Mutational analysis of a minibinder against a LysR substrate-binding domain

Target, a LysR substrate-binding domain-containing protein from Enterobacteriaceae: MVIALPRDNPLATQPTLALEQLRDVAPILFPREVAPGLYELVYNSCLRAGIDMQRAWQSSEISSSLSMVNAGFGFALVPQSMTCIQQPNVSYHPLSGAPLKTDIAIAW

Starting binder, 91 residues: SMKRLGYGLKFYSLEKALKKLEKTAKEIIKKIKKEGIKDVAIFIDMKEDLNEKEREKIVKAAKKIAKEVKKLGAKIKIIVAFSDGELITIN

In silico complex, binder last:
């Protein structure tokens, strides 16, 4: 899991980020029904980091989340495999500390 | 439940964009009425090279969505990106 952040956000100069640093940035969450296990991991990780989930954007689909980051609406916590998707205003930042692991492949 | 609904849409055709925006507007209106959506964000990424007249069609469609959303009491921000890097914001 990595953080997708607008390149023009001042935090984007950091090579790694902790979720706790993003408390003033709105999270963008894909629909729960697409990947319930990943959704719960993302939601609970943000909640534990003190991110205000009332500010969260509910995106229409997974691809919409990165487009919304590109537009500057917020940040998204995404699987590392999505970092191959390039957009002009999106940068990807590994998490500092213990990595969050997705069990999507295991949960199939 | 979340009260903030976001759309990140990418289009390679003006005709497909206008059709999708019409469908998306209907979905947004339903969700505002049924789910109490308070905020809407839409990013429209037009990859097709559009002339000024064609750009006006997308902007007009986006302005219509914004008007309908505001009439229902929700906030909205729409960003339209064109292939040459032009951005138009509609609130």
């Amino acid at each position: 899991m990595v953080i997708a952040l607008p390149r023009d956000n001042p935090l984007a100069t950091q090579p790694t980020l902790a979720l706790e640093q993003l408390r003033d940035v709105a999270p963008i969450l894909f629909p729960r029904e697409v990947a319930p296990g990943l959704y719960e991991l993302v939601y609970n990780s943000c909640l534990r980091a003190g991110i205000d989930m009332q500010r969260a954007w509910q995106s229409s689909e997974i691809s919409s989340s990165l487009s919304m980051v590109n537009a500057g609406f917020g940040f998204a916590l995404v699987p590392q495999s999505m970092t191959c998707i390039q957009q002009p205003n999106v940068s990807y930042h590994p998490l500092s500390g213990a990595p969050l692991k997705t069990d999507i492949a295991i949960a199939w | 439940s979340m009260k903030r609904l976001g759309y990140g849409l990418k289009f390679y055709s003006l005709e497909k964009a206008l059709k999708k925006l019409e469908k998306t507007a209907k979905e947004i209106i339903k969700k505002i009425k049924k789910e109490g959506i308070k905020d809407v964000a839409i990013f429209i990424d037009m990859k097709e090279d559009l002339n000024e007249k064609e750009r006006e069609k997308i902007v007009k469609a986006a302005k219509k969505i914004a008007k309908e959303v505001k009439k229902l009491g929700a906030k909205i921000k729409i960003i339209v990106a064109f292939s040459d890097g032009e951005l138009i914001t509609i609130n």

The site comprised a target loop from Ala56 to Glu61, neighbouring helices, and Leu29 and Phe73. The binder's first strand paired with the loop, while its second and third strands faced Trp57 and Phe73. All structures and binding effects here were computed, not observed. Each round was compared with the baseline, the best design up to that point. Below, binder residues are spelled out and target residues take three-letter names.

Round 1 changed methionine 2 and arginine 4 to phenylalanine. The methionine had packed against Leu29, Tyr39, Tyr43, Ala56 and Gln58, while the arginine lay along Arg55 to Trp57 and hydrogen-bonded to the Arg55 backbone. The predicted outcome was a large loss of binding. No reliable pose emerged, perhaps because two rigid rings fitted poorly where flexible chains had lain.

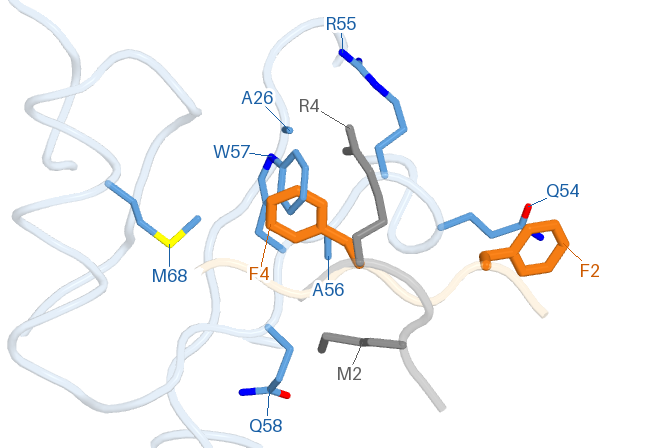
Phenylalanines 2 and 4 overlaid on the earlier pose near Arg55 to Gln58, with old side chains gray, new ones orange and target residues blue. In every panel, a dashed line is a polar contact in that particular model; only those that persist from model to model count as bonds in the text.

Round 2 changed the same methionine 2 to isoleucine, and alanine 41, which rested on Trp57 and Phe73, to glycine. Together the mutations tightened modelled binding and were carried forward. Isoleucine gave up both tyrosines but reached Trp57, and glycine only grazed the two aromatic rings. A compact branched group at 2 or extra room at 41 may have helped.

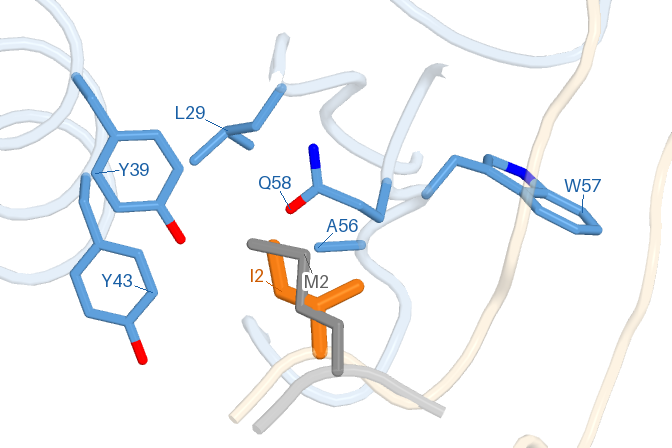
Methionine 2 to isoleucine, with Leu29, Ala56, Trp57 and Gln58.

Round 3 changed lysine 10 to asparagine, lysine 20 to arginine and phenylalanine 43 to alanine. Only the phenylalanine had made steady contact, with Ser67 and Ala71. Predicted affinity increased, and this became the baseline. Asparagine hydrogen-bonded to Ser67, arginine formed a salt bridge with Glu61, and alanine met Met68 and Phe73. Isoleucine 2 left Trp57, but isoleucine 79 gained Ala71, suggesting that removing the ring let the sheet settle closer.

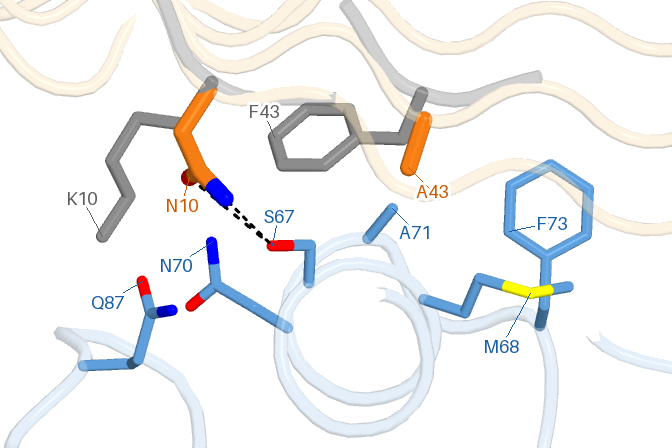
Phenylalanine 43 to alanine and lysine 10 to asparagine, with Ser67, Met68, Ala71 and Phe73.

Round 4 changed arginine 20, the partner of Glu61, to tyrosine, valine 40 to alanine and aspartate 45 to glutamate. The valine had grazed Trp57, and the aspartate Asn70 and Gln87. The computed result was a loss of binding. The salt bridge and the hydrogen bond to Ser67 disappeared, and glutamate offered only glancing contacts in return.

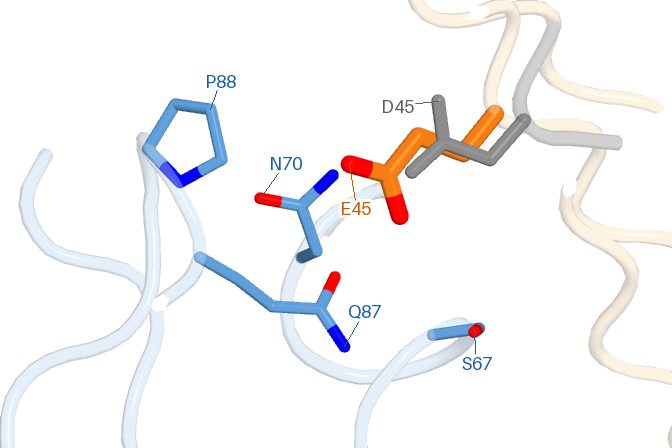
Aspartate 45 to glutamate, with Ser67, Asn70, Gln87 and Pro88.

Round 5 changed glycine 8 to histidine, and aspartate 45 and isoleucine 79 to tyrosine. The glycine backbone had bonded to Ser64, the aspartate lay near Asn70, and the isoleucine packed on Ala71 and Phe73. These mutations greatly loosened predicted binding. The complex could not be modelled with confidence, plausibly because the added rings crowded the interface.

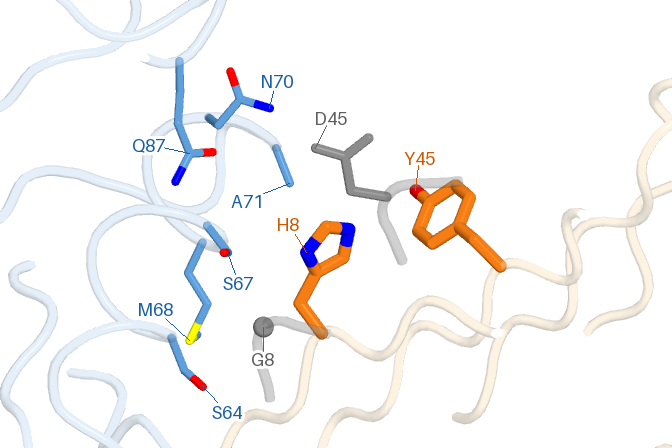
Glycine 8 to histidine and aspartate 45 to tyrosine, with Ser64, Ser67 and Asn70.

Round 6 changed tyrosine 7, which packed on Ser60, to lysine, the salt-bridging arginine 20 to alanine, and the peripheral aspartate 45 to asparagine. Modelled affinity was roughly maintained, and the baseline stood. Asparagine hydrogen-bonded to Asn70 and the Ser67 backbone, while the salt bridge, a backbone bond to Ser60 and some packing were lost. Gains and losses may have cancelled, or these contacts mattered little.

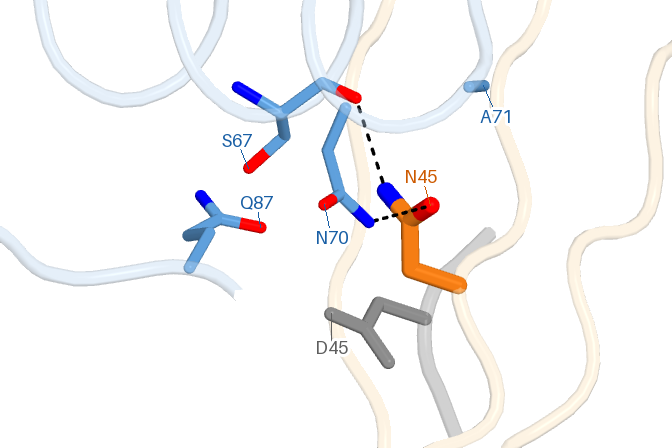
Aspartate 45 to asparagine, with Ser67 and Asn70.

Round 7 changed aspartate 39 to methionine, glycine 41 to leucine and lysine 77 to tyrosine. The aspartate had touched Trp57, the lysine Phe73, and the glycine both faintly. The outcome was a large predicted loss. All three new side chains packed on this aromatic patch, but alanine 43 lost Phe73 and isoleucine 79 lost Ala71, as though the bulk propped the sheet away.

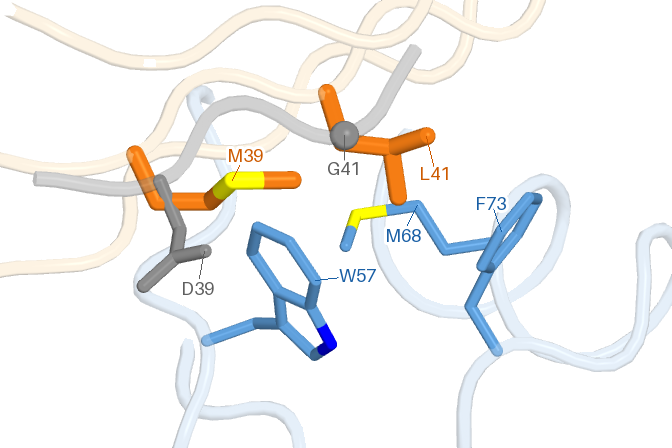
Glycine 41 to leucine and aspartate 39 to methionine, with Trp57, Met68 and Phe73.

Round 8 changed leucine 5, which brushed Trp57 and Gln58, to phenylalanine, and lysine 77 and isoleucine 79, both against Phe73, to methionine. In the model, binding loosened sharply. The methionines kept their predecessors' partners and phenylalanine packed on Gln58 and Ser60, so the contacts did not explain the decline.

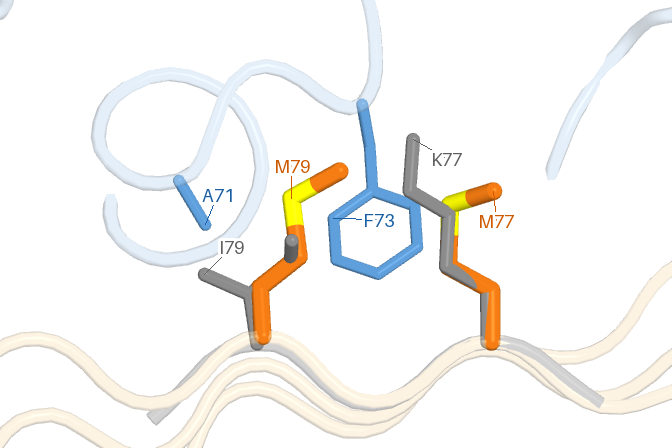
Methionines replacing lysine 77 and isoleucine 79, with Ala71 and Phe73.

Round 9 changed isoleucine 2 to asparagine, leucine 9 to histidine and aspartate 45 to serine. The isoleucine had packed on Leu29, Ala56 and Gln58, whereas the others merely skimmed the region of Ser67 and Asn70. Computed affinity decreased. Positions 9 and 45 remained marginal, but asparagine made no stable contact, probably being too polar for the patch around Leu29.

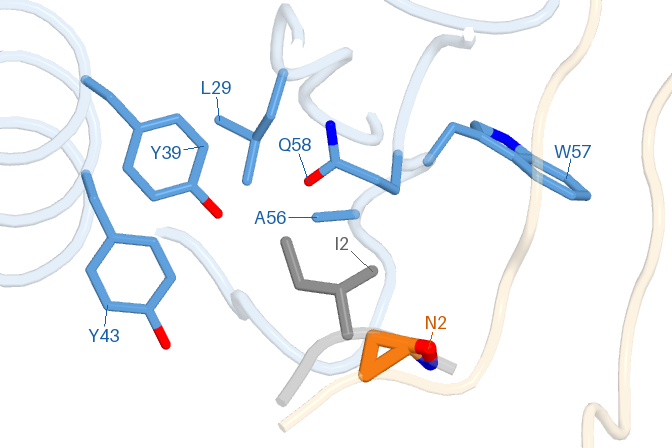
Isoleucine 2 to asparagine, with Leu29, Ala56 and Gln58.

Round 10 changed isoleucine 2, beside Leu29, to leucine, glycine 8, bonded to Ser64, to tryptophan, and isoleucine 79, on Ala71 and Phe73, to methionine. The prediction was a severe loss of binding, with no dependable pose. The other two substitutions were conservative, making tryptophan in place of glycine the likeliest obstacle.

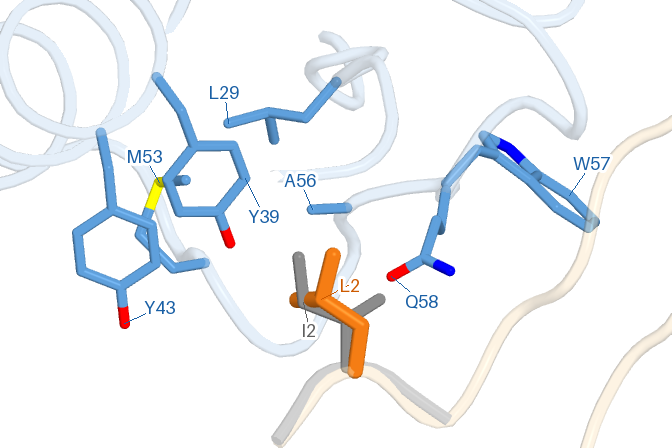
Isoleucine 2 to leucine, with Leu29, Ala56 and Gln58.

Round 11 changed arginine 4, bonded to the Arg55 backbone, to asparagine, and two residues grazing Trp57, valine 40 to lysine and glycine 41 to alanine. The mutations weakened predicted binding considerably. Asparagine bonded instead to the Gln54 and Ala56 backbones, and alanine packed on Trp57 and Phe73. The binder shifted and lost contacts with Ser60, suggesting that the new interactions came at the expense of strand pairing.

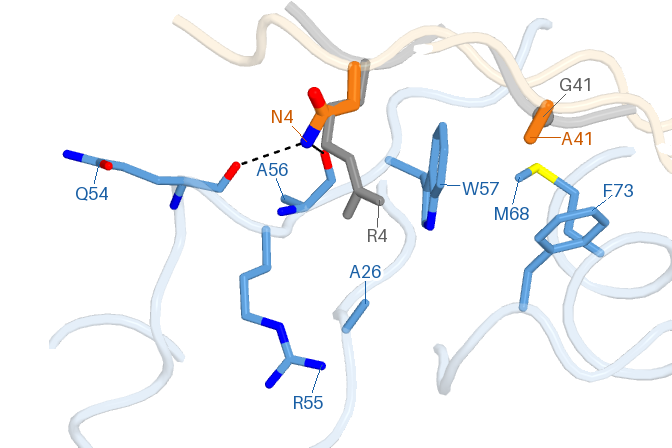
Arginine 4 to asparagine and glycine 41 to alanine, with Gln54 to Trp57 and Phe73.

Round 12 changed isoleucine 2 to arginine, glycine 8 to alanine and leucine 9 to phenylalanine, at positions facing Leu29, Ser64 and, loosely, Ser67. Expected affinity fell steeply. Neither arginine nor phenylalanine held a contact, alanine packed on Ser64 in place of the backbone bond, and asparagine 10 lost Ser67. Even a methyl group at 8 may have displaced the strand, although the lost packing at 2 could also have contributed.

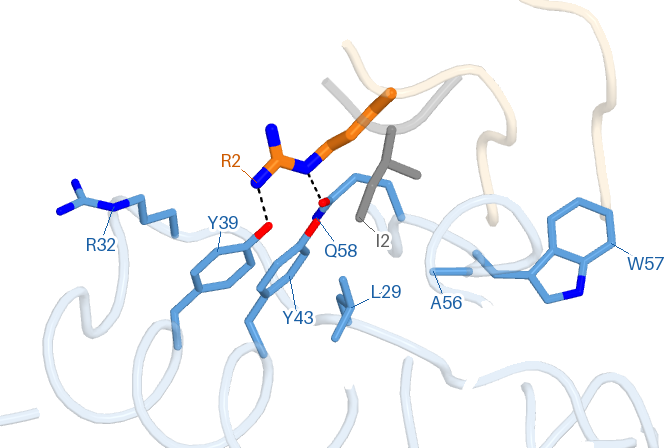
Isoleucine 2 to arginine, with Leu29, Arg32, Tyr39 and Tyr43.

Round 13 changed glutamate 15, which had no steady partner, to asparagine, aspartate 39, on Trp57, to glutamate, and alanine 43, on Met68 and Phe73, to leucine. The modelled outcome was a large loss of binding. Glutamate kept Trp57, while leucine met Ser67 and Ala71, as the original phenylalanine had. Lysine 77 lost Phe73 and isoleucine 79 lost Ala71, again consistent with bulk lifting the sheet.

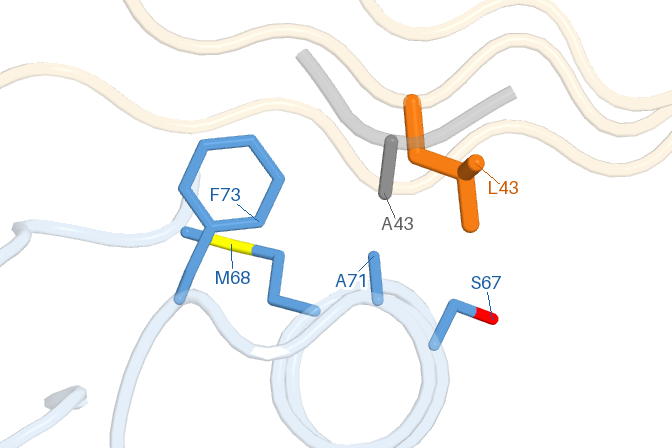
Alanine 43 to leucine, with Ser67, Met68, Ala71 and Phe73.

Round 14 changed aspartate 39, on Trp57, to glutamate, together with glutamate 56 to asparagine and alanine 81 to serine, neither in steady contact. The mutations tightened predicted binding and entered the baseline. Glutamate packed on Trp57, and isoleucine 2 regained that residue, but both features had also appeared in round 13. The source of the gain was therefore unclear, though the glutamate alone was unlikely to have caused that earlier loss.

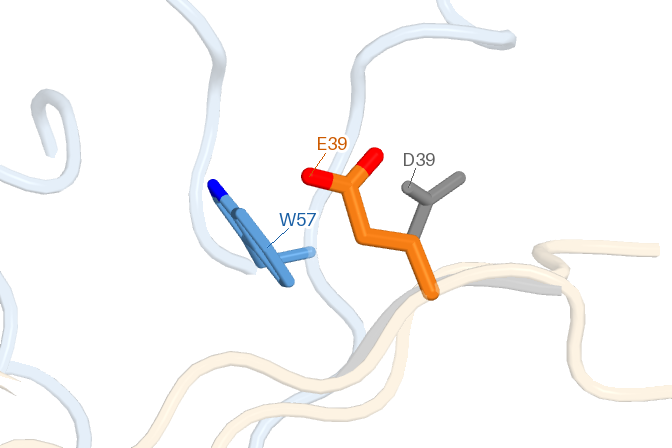
Aspartate 39 to glutamate, with Trp57.

Round 15 changed arginine 4, lying along Arg55 to Trp57, to glutamate, alanine 43, on Phe73, to tyrosine, and lysine 47, grazing Gln87, to threonine. Computed affinity dropped sharply, and no convincing pose was found. Glutamate cannot donate the arginine side chain's hydrogen bond, and tyrosine probably crowded position 43.

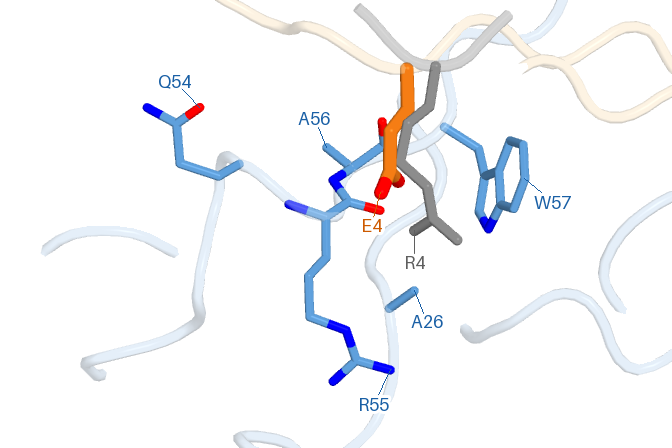
Arginine 4 to glutamate, with Arg55, Ala56 and Trp57.

Round 16 changed glycine 6 to phenylalanine, and asparagine 10 and glycine 41 to leucine. Glycine 6 had paired with the Gln58 and Ser60 backbones, the asparagine bonded to Ser67, and glycine 41 lay near Trp57 and Phe73. The result was a major predicted loss, without a trustworthy pose. Filling both glycine positions probably prevented close approach.

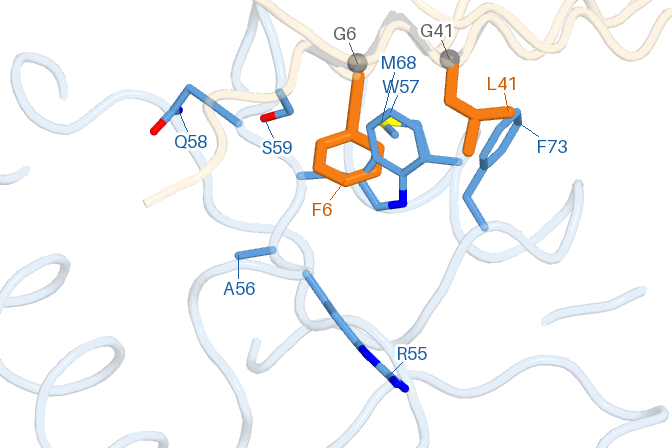
Glycine 6 to phenylalanine and glycine 41 to leucine overlaid on the earlier pose, with Trp57, Gln58 and Phe73.

Round 17 changed arginine 4, bonded to Arg55, to isoleucine, glutamate 39, on Trp57, to glutamine, and lysine 47, near Gln87, to arginine. Modelled binding loosened greatly. Positions 39 and 47 kept their contacts. The new isoleucine preserved backbone pairing with Gln58 but lost Ala56 and the bond to Arg55, suggesting that hydrophobic packing could not replace the arginine.

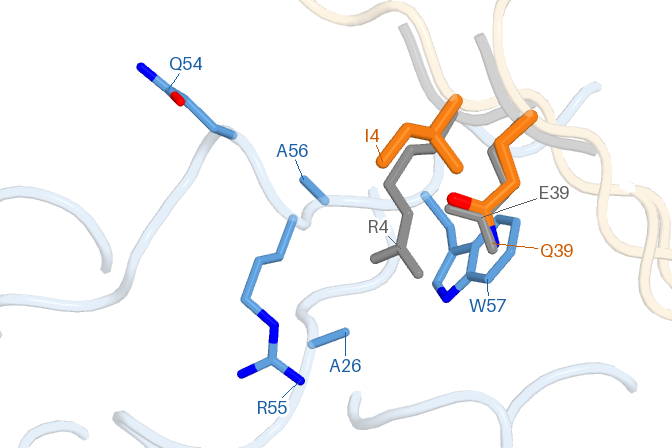
Arginine 4 to isoleucine and glutamate 39 to glutamine, with Arg55 and Trp57.

Round 18 changed arginine 4 to leucine, asparagine 10 to proline and glutamate 39 to tryptophan, at positions contacting Arg55, Ser67 and Trp57, respectively. Predicted affinity decreased. The hydrogen bonds to Arg55 and Ser67 vanished, and isoleucine 2 lost Ala56 and Trp57. Tryptophan packing on Trp57 and a new bond from lysine 47 to Gln87 apparently did not compensate.

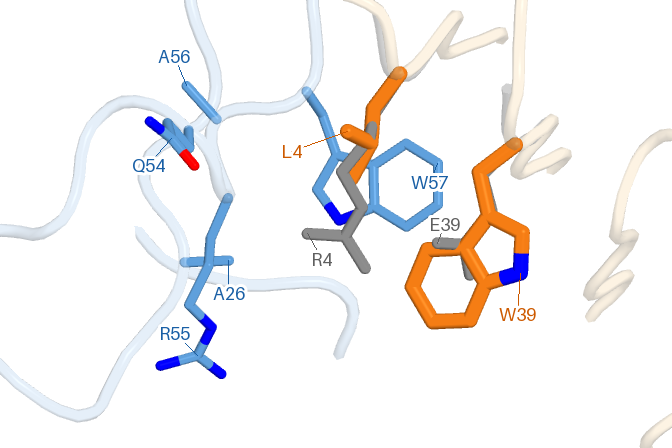
Arginine 4 to leucine and glutamate 39 to tryptophan, with Arg55 and Trp57.

Round 19 changed arginine 4, bonded to Arg55, to leucine, along with leucine 5 to phenylalanine and valine 40 to leucine, both barely in reach of Trp57. The computed outcome was a large loss of binding. Phenylalanine packed on Gln58 and Ser60, but hydrogen bonds to Arg55 and Ser60 and the Glu61 salt bridge were lost. As in round 8, the ring may have disturbed the paired strand.

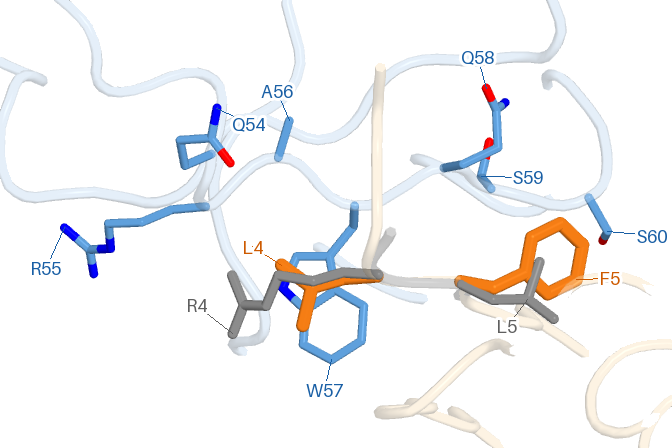
Arginine 4 to leucine and leucine 5 to phenylalanine, with Arg55 to Ser60.

The best design was that of round 14, which included the mutations of rounds 2 and 3. It had a confidently modelled interface and was predicted to bind far better than the starting binder.

Final binder: SIKRLGYGLNFYSLEKALKRLEKTAKEIIKKIKKEGIKEVGIAIDMKEDLNEKERNKIVKAAKKIAKEVKKLGAKIKIIVSFSDGELITIN

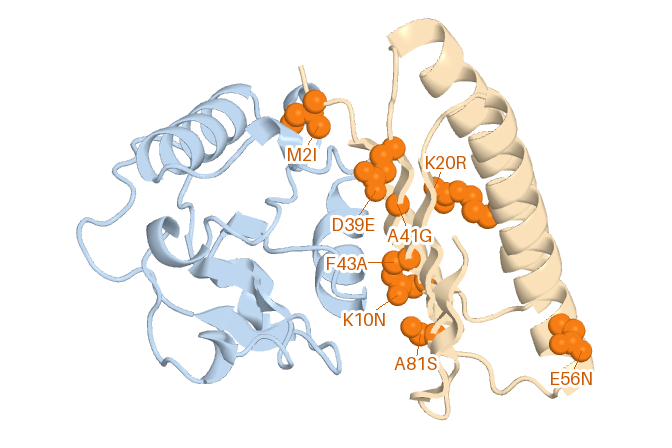
The final complex, with the target pale blue, the binder pale orange and side chains that differ from the start as orange spheres.

Because mutations always came in groups, preferences at single positions remained inferences. The predictions favored a first strand paired closely with Gln58 and Ser60, carrying isoleucine 2 against Leu29 and Ala56, arginine 4 bonded to the Arg55 backbone, and glycines at 6 and 8. Over Trp57 and Phe73 they favored a low surface of glycine 41 and alanine 43, flanked by glutamate 39, lysine 77 and isoleucine 79. Asparagine 10 and arginine 20 supplied polar partners for Ser67 and Glu61, although the salt bridge appeared replaceable. They disfavored polar residues at 2, replacement of arginine 4, and added bulk at 5, 6, 8, 41 or 43, even where it created new contacts.